Designing a nanobody against an actinomycete SRPBCC family protein

The starting design is a 122-residue nanobody that sits against a helical stretch and a neighbouring strand of its target, an SRPBCC family protein from Actinomycetes. All structures here are computer models, so every effect on binding is a prediction rather than a measurement.

Target sequence, possibly one domain of the protein: MFTIESHVVIARAPEDVFRFVADQTNAPKWQSGLIEVRRLTPGPIGVGTEQAFVRRVAGRRFEARNRFVRFEPGRLVAFEINDGSISGDVEYRVEPHSAGTLLTCVMRMTTHGLTRLAEPILRRAIEREVRQSDPELVAILESEAESSAGLASAA

Starting nanobody: QVQLQESGGGLVQAGGSLRLSCAASGNTSPIYVMGWYRQAPGKEREFVASITRRGTTYYADSVKGRFTISRDNAKNTVYLQMNSLKPEDTAVYYCAVRVILWDGPLEATTYWGQGTQVTVSS

Predicted starting complex, target first:
Amino acid sequence: MFTIESHVVIARAPEDVFRFVADQTNAPKWQSGLIEVRRLTPGPIGVGTEQAFVRRVAGRRFEARNRFVRFEPGRLVAFEINDGSISGDVEYRVEPHSAGTLLTCVMRMTTHGLTRLAEPILRRAIEREVRQSDPELVAILESEAESSAGLASAA
Amino acid sequence: QVQLQESGGGLVQAGGSLRLSCAASGNTSPIYVMGWYRQAPGKEREFVASITRRGTTYYADSVKGRFTISRDNAKNTVYLQMNSLKPEDTAVYYCAVRVILWDGPLEATTYWGQGTQVTVSS
Repeated sequence: MFTIESHVVIARAPEDVFRFVADQTNAPKWQSGLIEVRRLTPGPIGVGTEQAFVRRVAGRRFEARNRFVRFEPGRLVAFEINDGSISGDVEYRVEPHSAGTLLTCVMRMTTHGLTRLAEPILRRAIEREVRQSDPELVAILESEAESSAGLASAA
Repeated sequence: QVQLQESGGGLVQAGGSLRLSCAASGNTSPIYVMGWYRQAPGKEREFVASITRRGTTYYADSVKGRFTISRDNAKNTVYLQMNSLKPEDTAVYYCAVRVILWDGPLEATTYWGQGTQVTVSS
């Protein structure tokens, strides 16, 4: 089992950050390697919401399902992953910050069977993905606010 | 430290065009947003355009359809093509870039250029 934790500050109101992140159909806009996310369950986002995640890995398309297991409107959303080889939990939490919002992501992942032998490689690959994706998330949320308001960004 | 070098400003008649460039140097951290801001005399600095590392673009309403932002990630350079210029576009134009410092504060750091004057005569 391994844990990856990331923190970013976004010059945007917490409710706006949460709304964008909690709607996982936005994830392909900022997560590299993610082609598409489709909502599989009807109704408002909440515990039990399921989504199909489609990724491209080595030129091939893979689809996995994720399910929301914790949901605190405006504050926290968490979903679990299980494909038999890897199981895990991903949590996004927003908190007010003097410069806008502190977004925290915690990924708790467990490898099973033969995949345990590749765990150090998998951990590094996920860390690299987060480092590449988090800046794009910040860029999108801050740039949309600037474009809508016509204001210069806070320096 | 990131250093920004702007170029391409000047004097142009209304209806004319200018192309601004801004090259960033001195930092190994990825630049996730590059953009342009402007400040006319007696006014607050305002947003003009920005572009993300993946090429998503944003524009102020006052410049949509006339200005085009682009970037070259290999050169860490952002461009602003300004067409159909109007006297009200007269301002000092500032390049800005945002980076996340992995060993620094949790929030992004913005670096600003020195500015380049654009003057549009009637």

Numbering runs sequentially along each chain, not by an antibody scheme. In the binder's CDR1, Tyr32 and Val33 lie against the target helix around Ala139. In CDR2, Ser50 and Thr52 hydrogen-bond to target Ser143 and Glu136 respectively, Arg54 reaches the backbone of target Trp30, and Tyr58 and Tyr59 meet the helix near Ser147. Framework residues Tyr37 and Phe47 cover target Glu146. In CDR3, Arg98 forms a salt bridge with target Glu142, Ile100 and Trp102 touch target Pro135 and Arg131 respectively, and Leu106 and Glu107 meet the target strand at Val9.

Each candidate is made from, and compared with, the best design so far, called the parent sequence.

Q: What does L106Q do in CDR3?

A: It is predicted to be strongly deleterious. Leu106 pairs its backbone with that of target Val9, while the glutamine candidate has no reliable modelled position on the target. Glutamine could make the same backbone bond, so the trouble may lie in accommodating its polar side chain. The starting design remains the parent sequence.

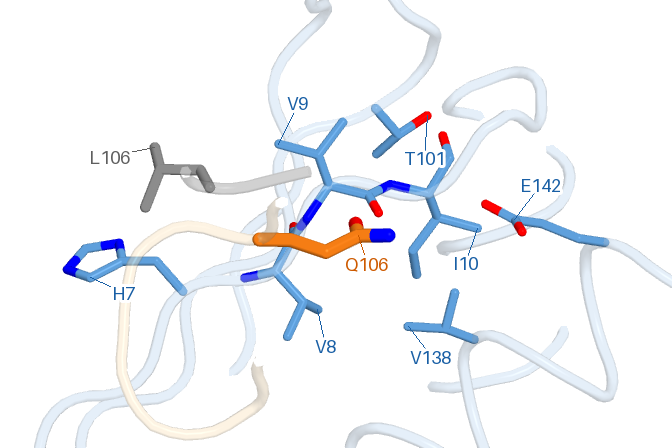
L106Q is overlaid on the parent's pose near target His7, Val8 and Val9, with the old side chain gray, the new one orange and target residues blue. Dashes in these pictures mark polar contacts in a single prediction; the text goes by what most predictions agree on, which may be fewer bonds.

Q: How does I100M+L106G, also in CDR3, fare?

A: The pair is predicted to be strongly beneficial, and this candidate becomes the parent sequence. Met100 keeps isoleucine's contact with target Pro135 and extends to Val138, a nonpolar patch suited to a flexible hydrophobic chain. Gly106 keeps the backbone bond to target Val9 and adds pairing with His7. Nearby, binder Trp102 gains contact with target Val8, and binder Pro105 with target Leu102. The loop seems to fit the strand better, though this candidate alone cannot divide the credit.

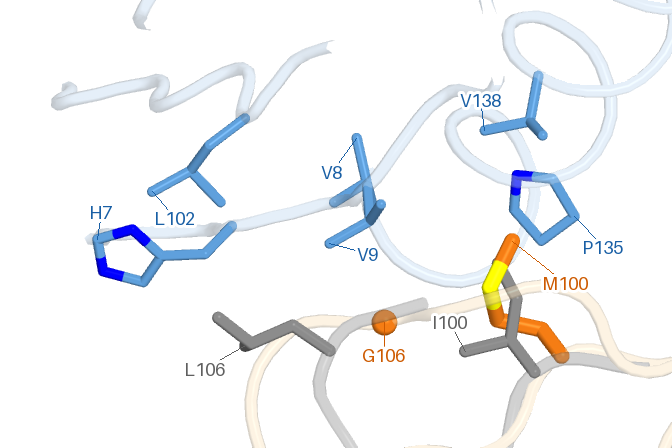
I100M+L106G is shown with target His7, Val9, Pro135 and Val138.

Q: What happens with G106L, which restores leucine while keeping Met100?

A: The predicted effect is deleterious, so glycine stays. Leucine retains the backbone bonds to target His7 and Val9 and adds contact with Val8, Asp134 and Pro135, but binder Trp102 loses Val8. Glycine therefore contributes in its own right, perhaps because a side chain here crowds the space between strand and helix.

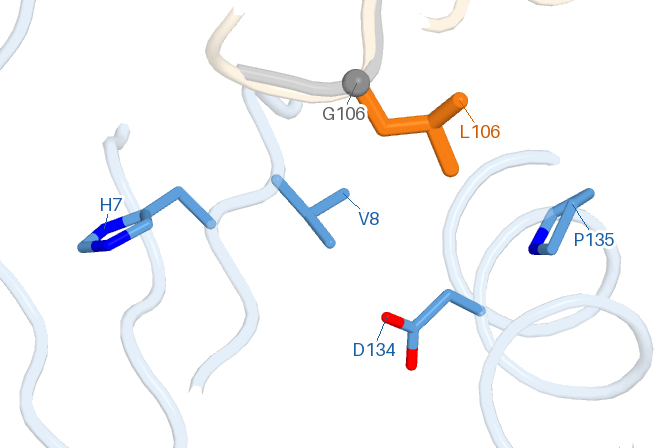
G106L is shown among target His7, Val8, Asp134 and Pro135.

Q: What is the effect of Y32G in CDR1?

A: It is predicted to be neutral, and the parent sequence keeps tyrosine. Glycine gives up the ring's contact with target Pro135, and binder Trp102 loses target Arg131. Neither contact appears essential in this setting.

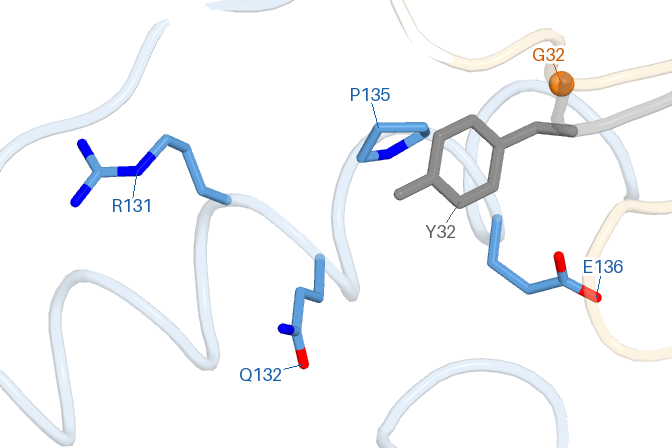
Y32G is shown near target Arg131, Gln132, Pro135 and Glu136.

Q: How does the design respond to R54V in CDR2?

A: This replacement is predicted to be deleterious and is dropped. In the parent sequence, Arg54 hydrogen-bonds to the backbone of target Pro28 and Lys29 and rests against Ser32 and Glu136. Valine keeps only Glu136, and binder Thr52 loses its packing there. A new bond from binder Arg98 to target Ser153 does not compensate. Valine probably lacks the reach and hydrogen-bond donors this site calls for.

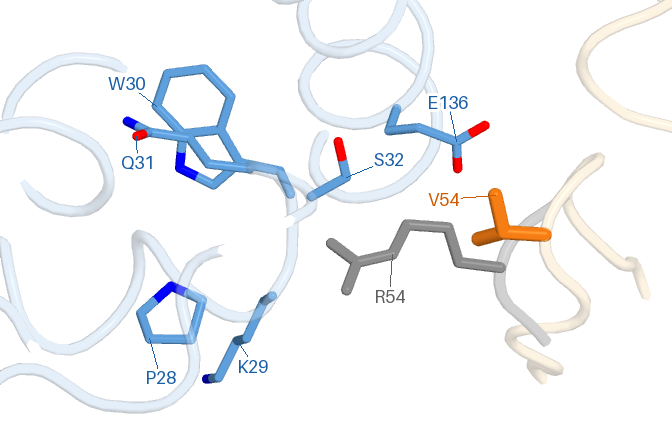
R54V is shown with target Pro28, Lys29, Ser32 and Glu136.

Q: And R54E at the same position?

A: Glutamate is predicted to be strongly deleterious, so arginine remains. No dependable bound arrangement emerges. A carboxylate cannot donate arginine's hydrogen bonds to the target backbone, and it may also be repelled by target Glu136.

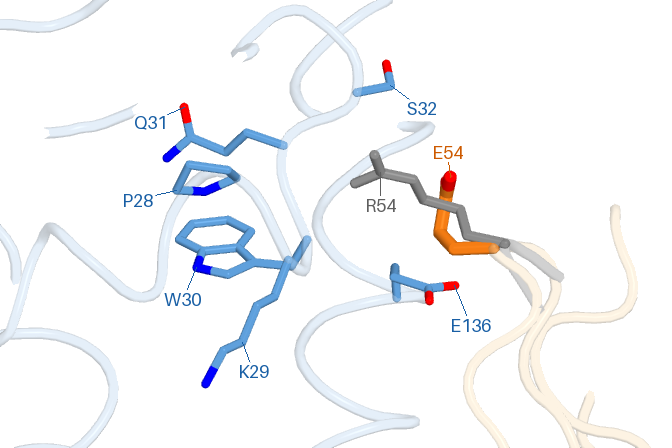
R54E is overlaid on the parent's pose beside target Pro28, Lys29 and Glu136.

Q: What does R98D do in CDR3?

A: The prediction is strongly deleterious, and the candidate is set aside. Arg98 forms salt bridges with target Glu142 and Glu146, whereas the aspartate version cannot be placed with confidence. Reversing the charge likely turns attraction to this acidic patch into repulsion.

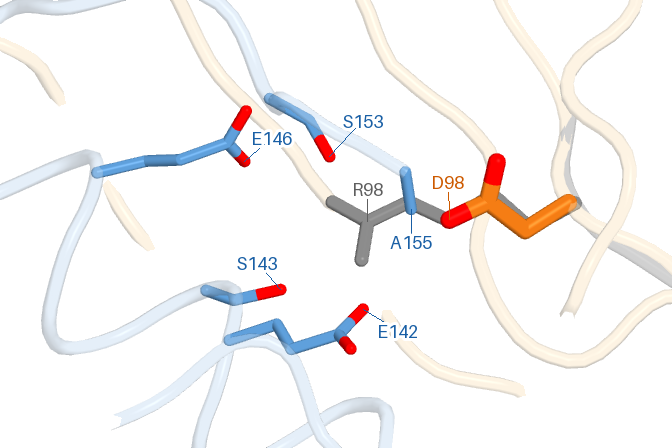
R98D is overlaid on the parent's pose near target Glu142, Glu146 and Ser153.

Q: What follows from Y58Q in CDR2?

A: It is predicted to be strongly deleterious and is not kept. Tyr58 lies across target Ser143, Glu144 and Ser147; with glutamine, the modelled complex is too uncertain to assign contacts. A flexible amide is presumably a poor substitute for a broad ring against the helix.

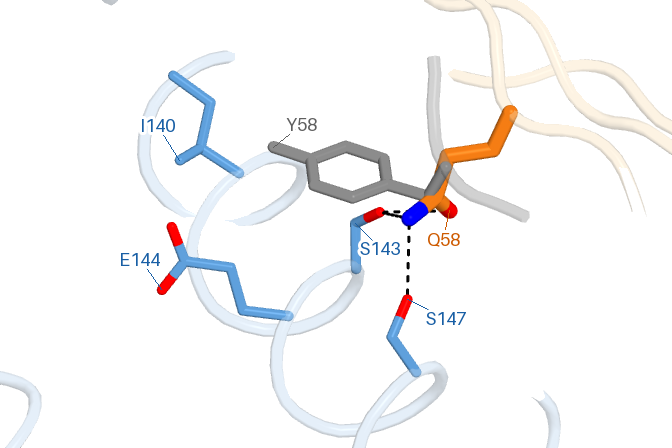
Y58Q is shown with target Ile140, Ser143, Glu144 and Ser147.

Q: How does P105Q in CDR3 compare?

A: The predicted effect is neutral, leaving the parent sequence unchanged. Proline rests on target His7 and Leu102, while glutamine touches Ser6 and hydrogen-bonds to the His7 backbone. Binder Trp102 loses target Val8. The gains and losses appear to balance.

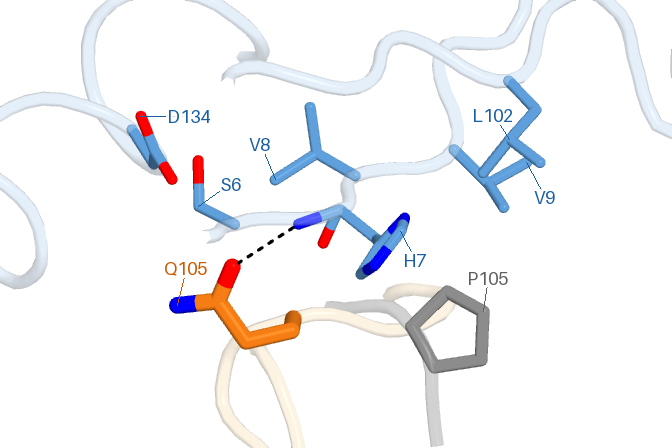
P105Q is shown near target Ser6, His7, Val8 and Leu102.

Q: What about R53Y in CDR2?

A: It is predicted to be beneficial and joins the parent sequence. Arginine and tyrosine each only graze target Glu136, so direct contacts do not explain the result. Neighbouring binder Arg54 gains a hydrogen bond to the backbone of target Trp30, which suggests an indirect effect on how the loop sits.

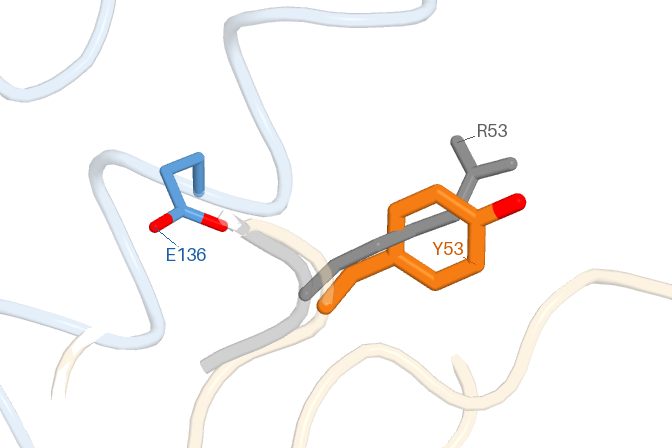
R53Y is shown with target Glu136.

Q: What happens with R98N in CDR3?

A: A strongly deleterious effect is predicted, and Arg98 stays. The parent's arginine pairs with target Glu142, but the asparagine candidate finds no trustworthy placement. Since an uncharged residue fares badly too, avoiding repulsion seems insufficient: the site probably needs arginine's positive charge, its length, or both.

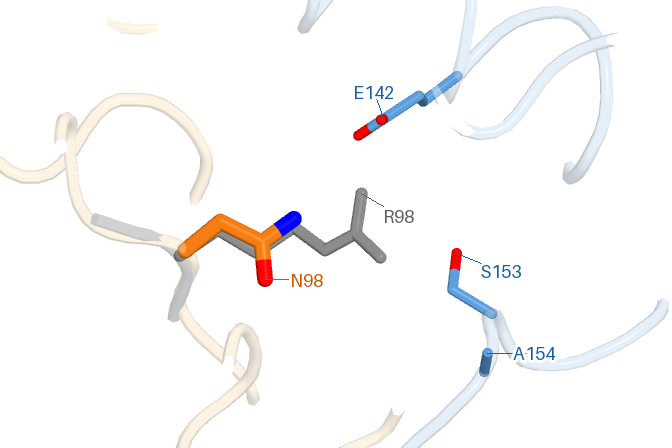
R98N is overlaid on the parent's pose near target Glu142, Ser153 and Ala154.

Q: How does T52N in CDR2 fare?

A: It is predicted to be strongly deleterious and is discarded. Thr52 hydrogen-bonds to target Glu136 and fits against both that residue and Ala139. With asparagine, the binding arrangement is uncertain. An amide can also form hydrogen bonds, so threonine's compact shape and hydroxyl position may be what matter.

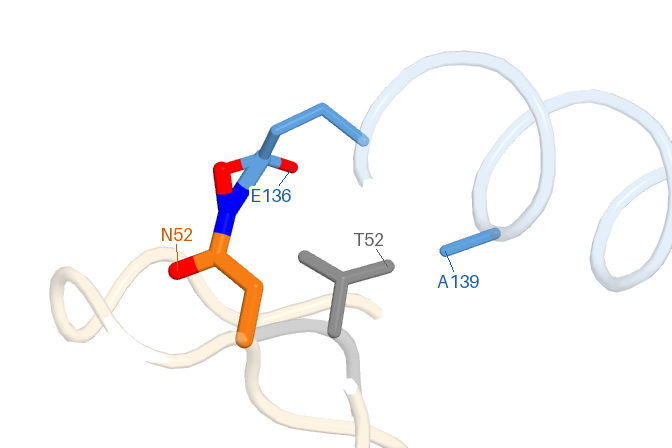
T52N is shown beside target Glu136 and Ala139.

Q: What is the effect of Y58F in CDR2?

A: Phenylalanine is predicted to be beneficial and is carried forward. The ring keeps target Ser143 and Glu144 and trades Ser147 for hydrophobic Ile140, while binder Tyr59 loses its backbone bond to target Ser147. Taken with Y58Q, this suggests that the ring is the useful part, and that removing the hydroxyl lets it settle toward a more nonpolar surface.

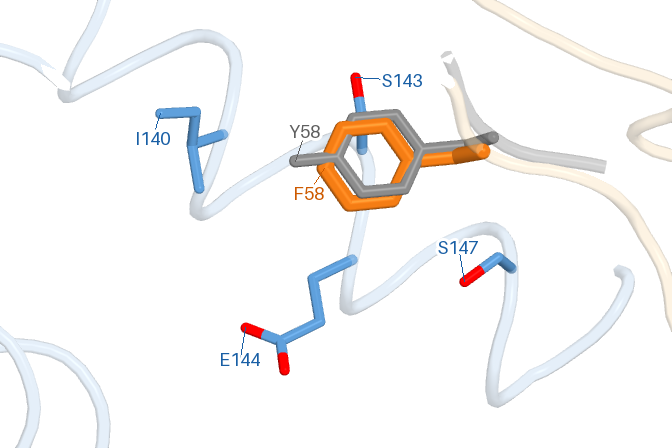
Y58F is shown with target Ile140, Ser143, Glu144 and Ser147.

Q: What does W102S do in CDR3?

A: The replacement is predicted to be deleterious, so tryptophan is retained. Trp102 spans target Val8 and Arg131, whereas serine makes no lasting contact, and binder Pro105 also loses target Leu102. The large ring probably helps seat the loop across strand and helix.

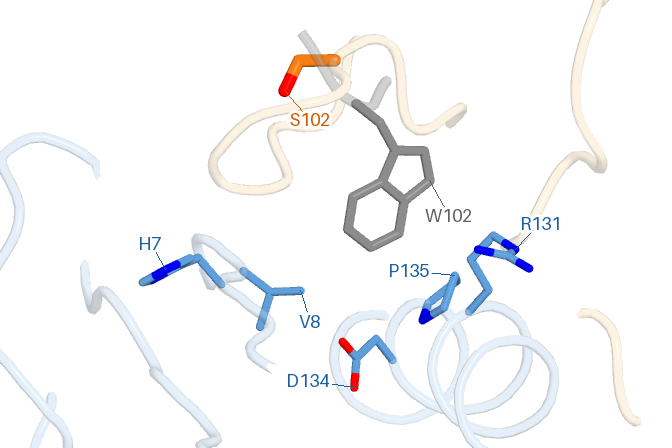
W102S is shown near target Val8, Arg131, Asp134 and Pro135.

Q: How does G106L behave now that Tyr53 and Phe58 are present?

A: Again it is predicted to be deleterious, and glycine stays. The backbone pairing with target His7 and Val9 survives, and leucine touches Val8 and Pro135, but binder Trp102 once more loses Val8. The preference for glycine holds despite the changes in CDR2.

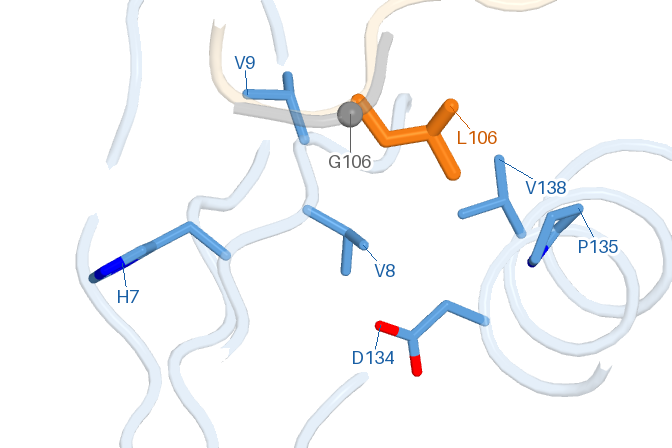
G106L is shown with target His7, Val8, Val9 and Pro135.

Q: What comes of T56N+E107P, in CDR2 and CDR3 respectively?

A: Together they are predicted to be deleterious, and neither is kept. Thr56 only brushes target Glu136, while Asn56 hydrogen-bonds to it and to the Lys29 backbone and touches Ile140. Pro107, however, gives up glutamate's contact with target Val9. Binder Trp102 loses target Val8 and Arg131, and binder Pro105 loses target Leu102. Proline may distort CDR3 enough to outweigh the CDR2 gains, but neither replacement is tested alone.

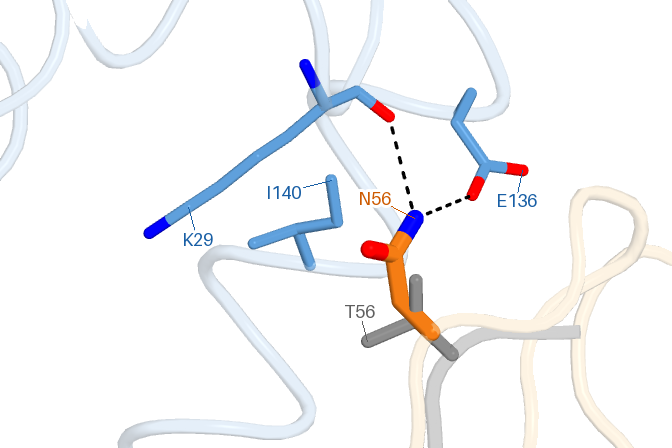
T56N is shown with target Lys29, Glu136 and Ile140.

Q: How does the design respond to G106R in CDR3?

A: The predicted outcome is deleterious, leaving glycine in place. Arginine preserves the backbone bonds to target His7 and Val9, touches Val8 and Pro135, and hydrogen-bonds to the Arg131 backbone. As with leucine, binder Trp102 loses target Val8. That loss is tolerated in P105Q, so crowding or a backbone shape that suits glycine may be the larger factor.

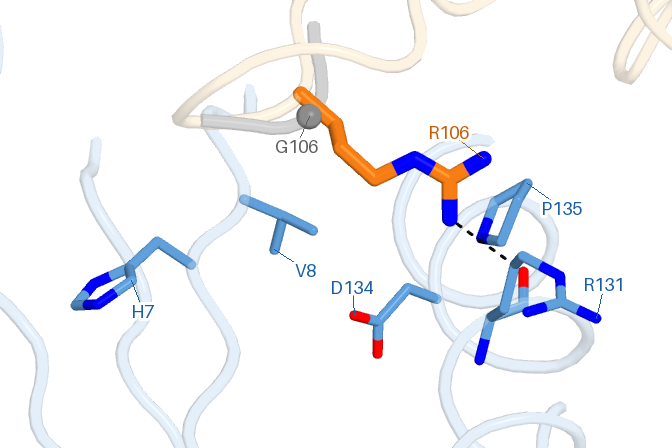
G106R is shown among target His7, Val8, Arg131 and Pro135.

Q: What does P105T do in CDR3?

A: It is predicted to be neutral, and proline remains. Proline's packing against target His7 and Leu102 gives way to glancing contact with Val9 and Leu102. Binder Val33, Arg98 and Met100 also lose contact with target Ala139, Glu146 and Val138, respectively. The contacts do not explain why these losses cost so little.

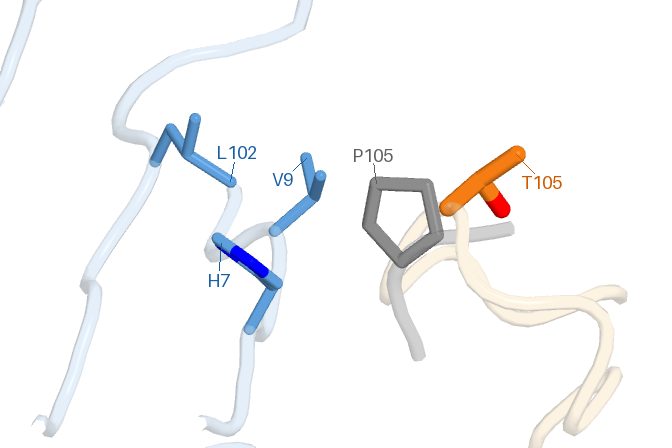
P105T is shown near target His7, Val9 and Leu102.

The best design overall carries R53Y+Y58F+I100M+L106G. The combination is predicted to be strongly beneficial relative to the start, and its interface is modelled with confidence.

Final nanobody: QVQLQESGGGLVQAGGSLRLSCAASGNTSPIYVMGWYRQAPGKEREFVASITYRGTTFYADSVKGRFTISRDNAKNTVYLQMNSLKPEDTAVYYCAVRVMLWDGPGEATTYWGQGTQVTVSS

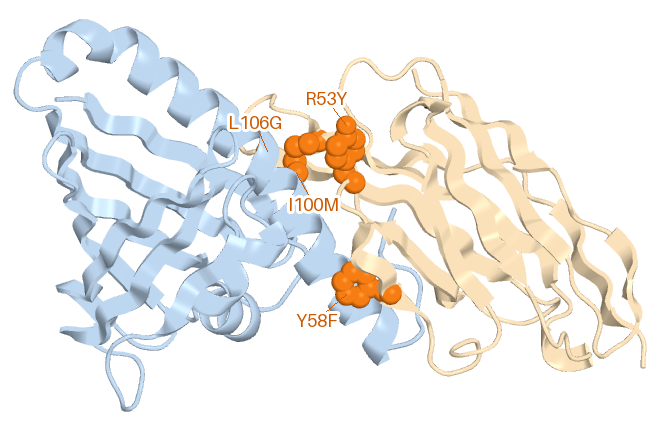
The whole final complex is shown with the target pale blue, the binder pale orange and the side chains that differ from the start as orange spheres.

Against this target, the predictions favor a binder that holds both the helix and the adjacent strand. Along the helix, they favor long, positive Arg98 facing target Glu142 and Glu146, and the compact hydroxyl side chain of Thr52 at target Glu136. They also favor an aromatic ring at binder position 58, preferably phenylalanine, near target Ile140, and Arg54 donating hydrogen bonds to the target backbone around Lys29. Tyrosine is preferred to arginine at binder position 53, apparently indirectly.

Toward the strand, they favor Gly106 pairing with the backbone of target His7 and Val9, and bulky Trp102 reaching from target Val8 to Arg131. Hydrophobic Met100 fits target Pro135 and Val138, though its own share of the gain is uncertain. Binder positions 32 and 105 tolerate the replacements tried. The predictions argue against short or acidic residues at binder positions 54 and 98, amides at 52 and 58, a small residue at 102, and bulk at 106, even where that bulk adds contacts.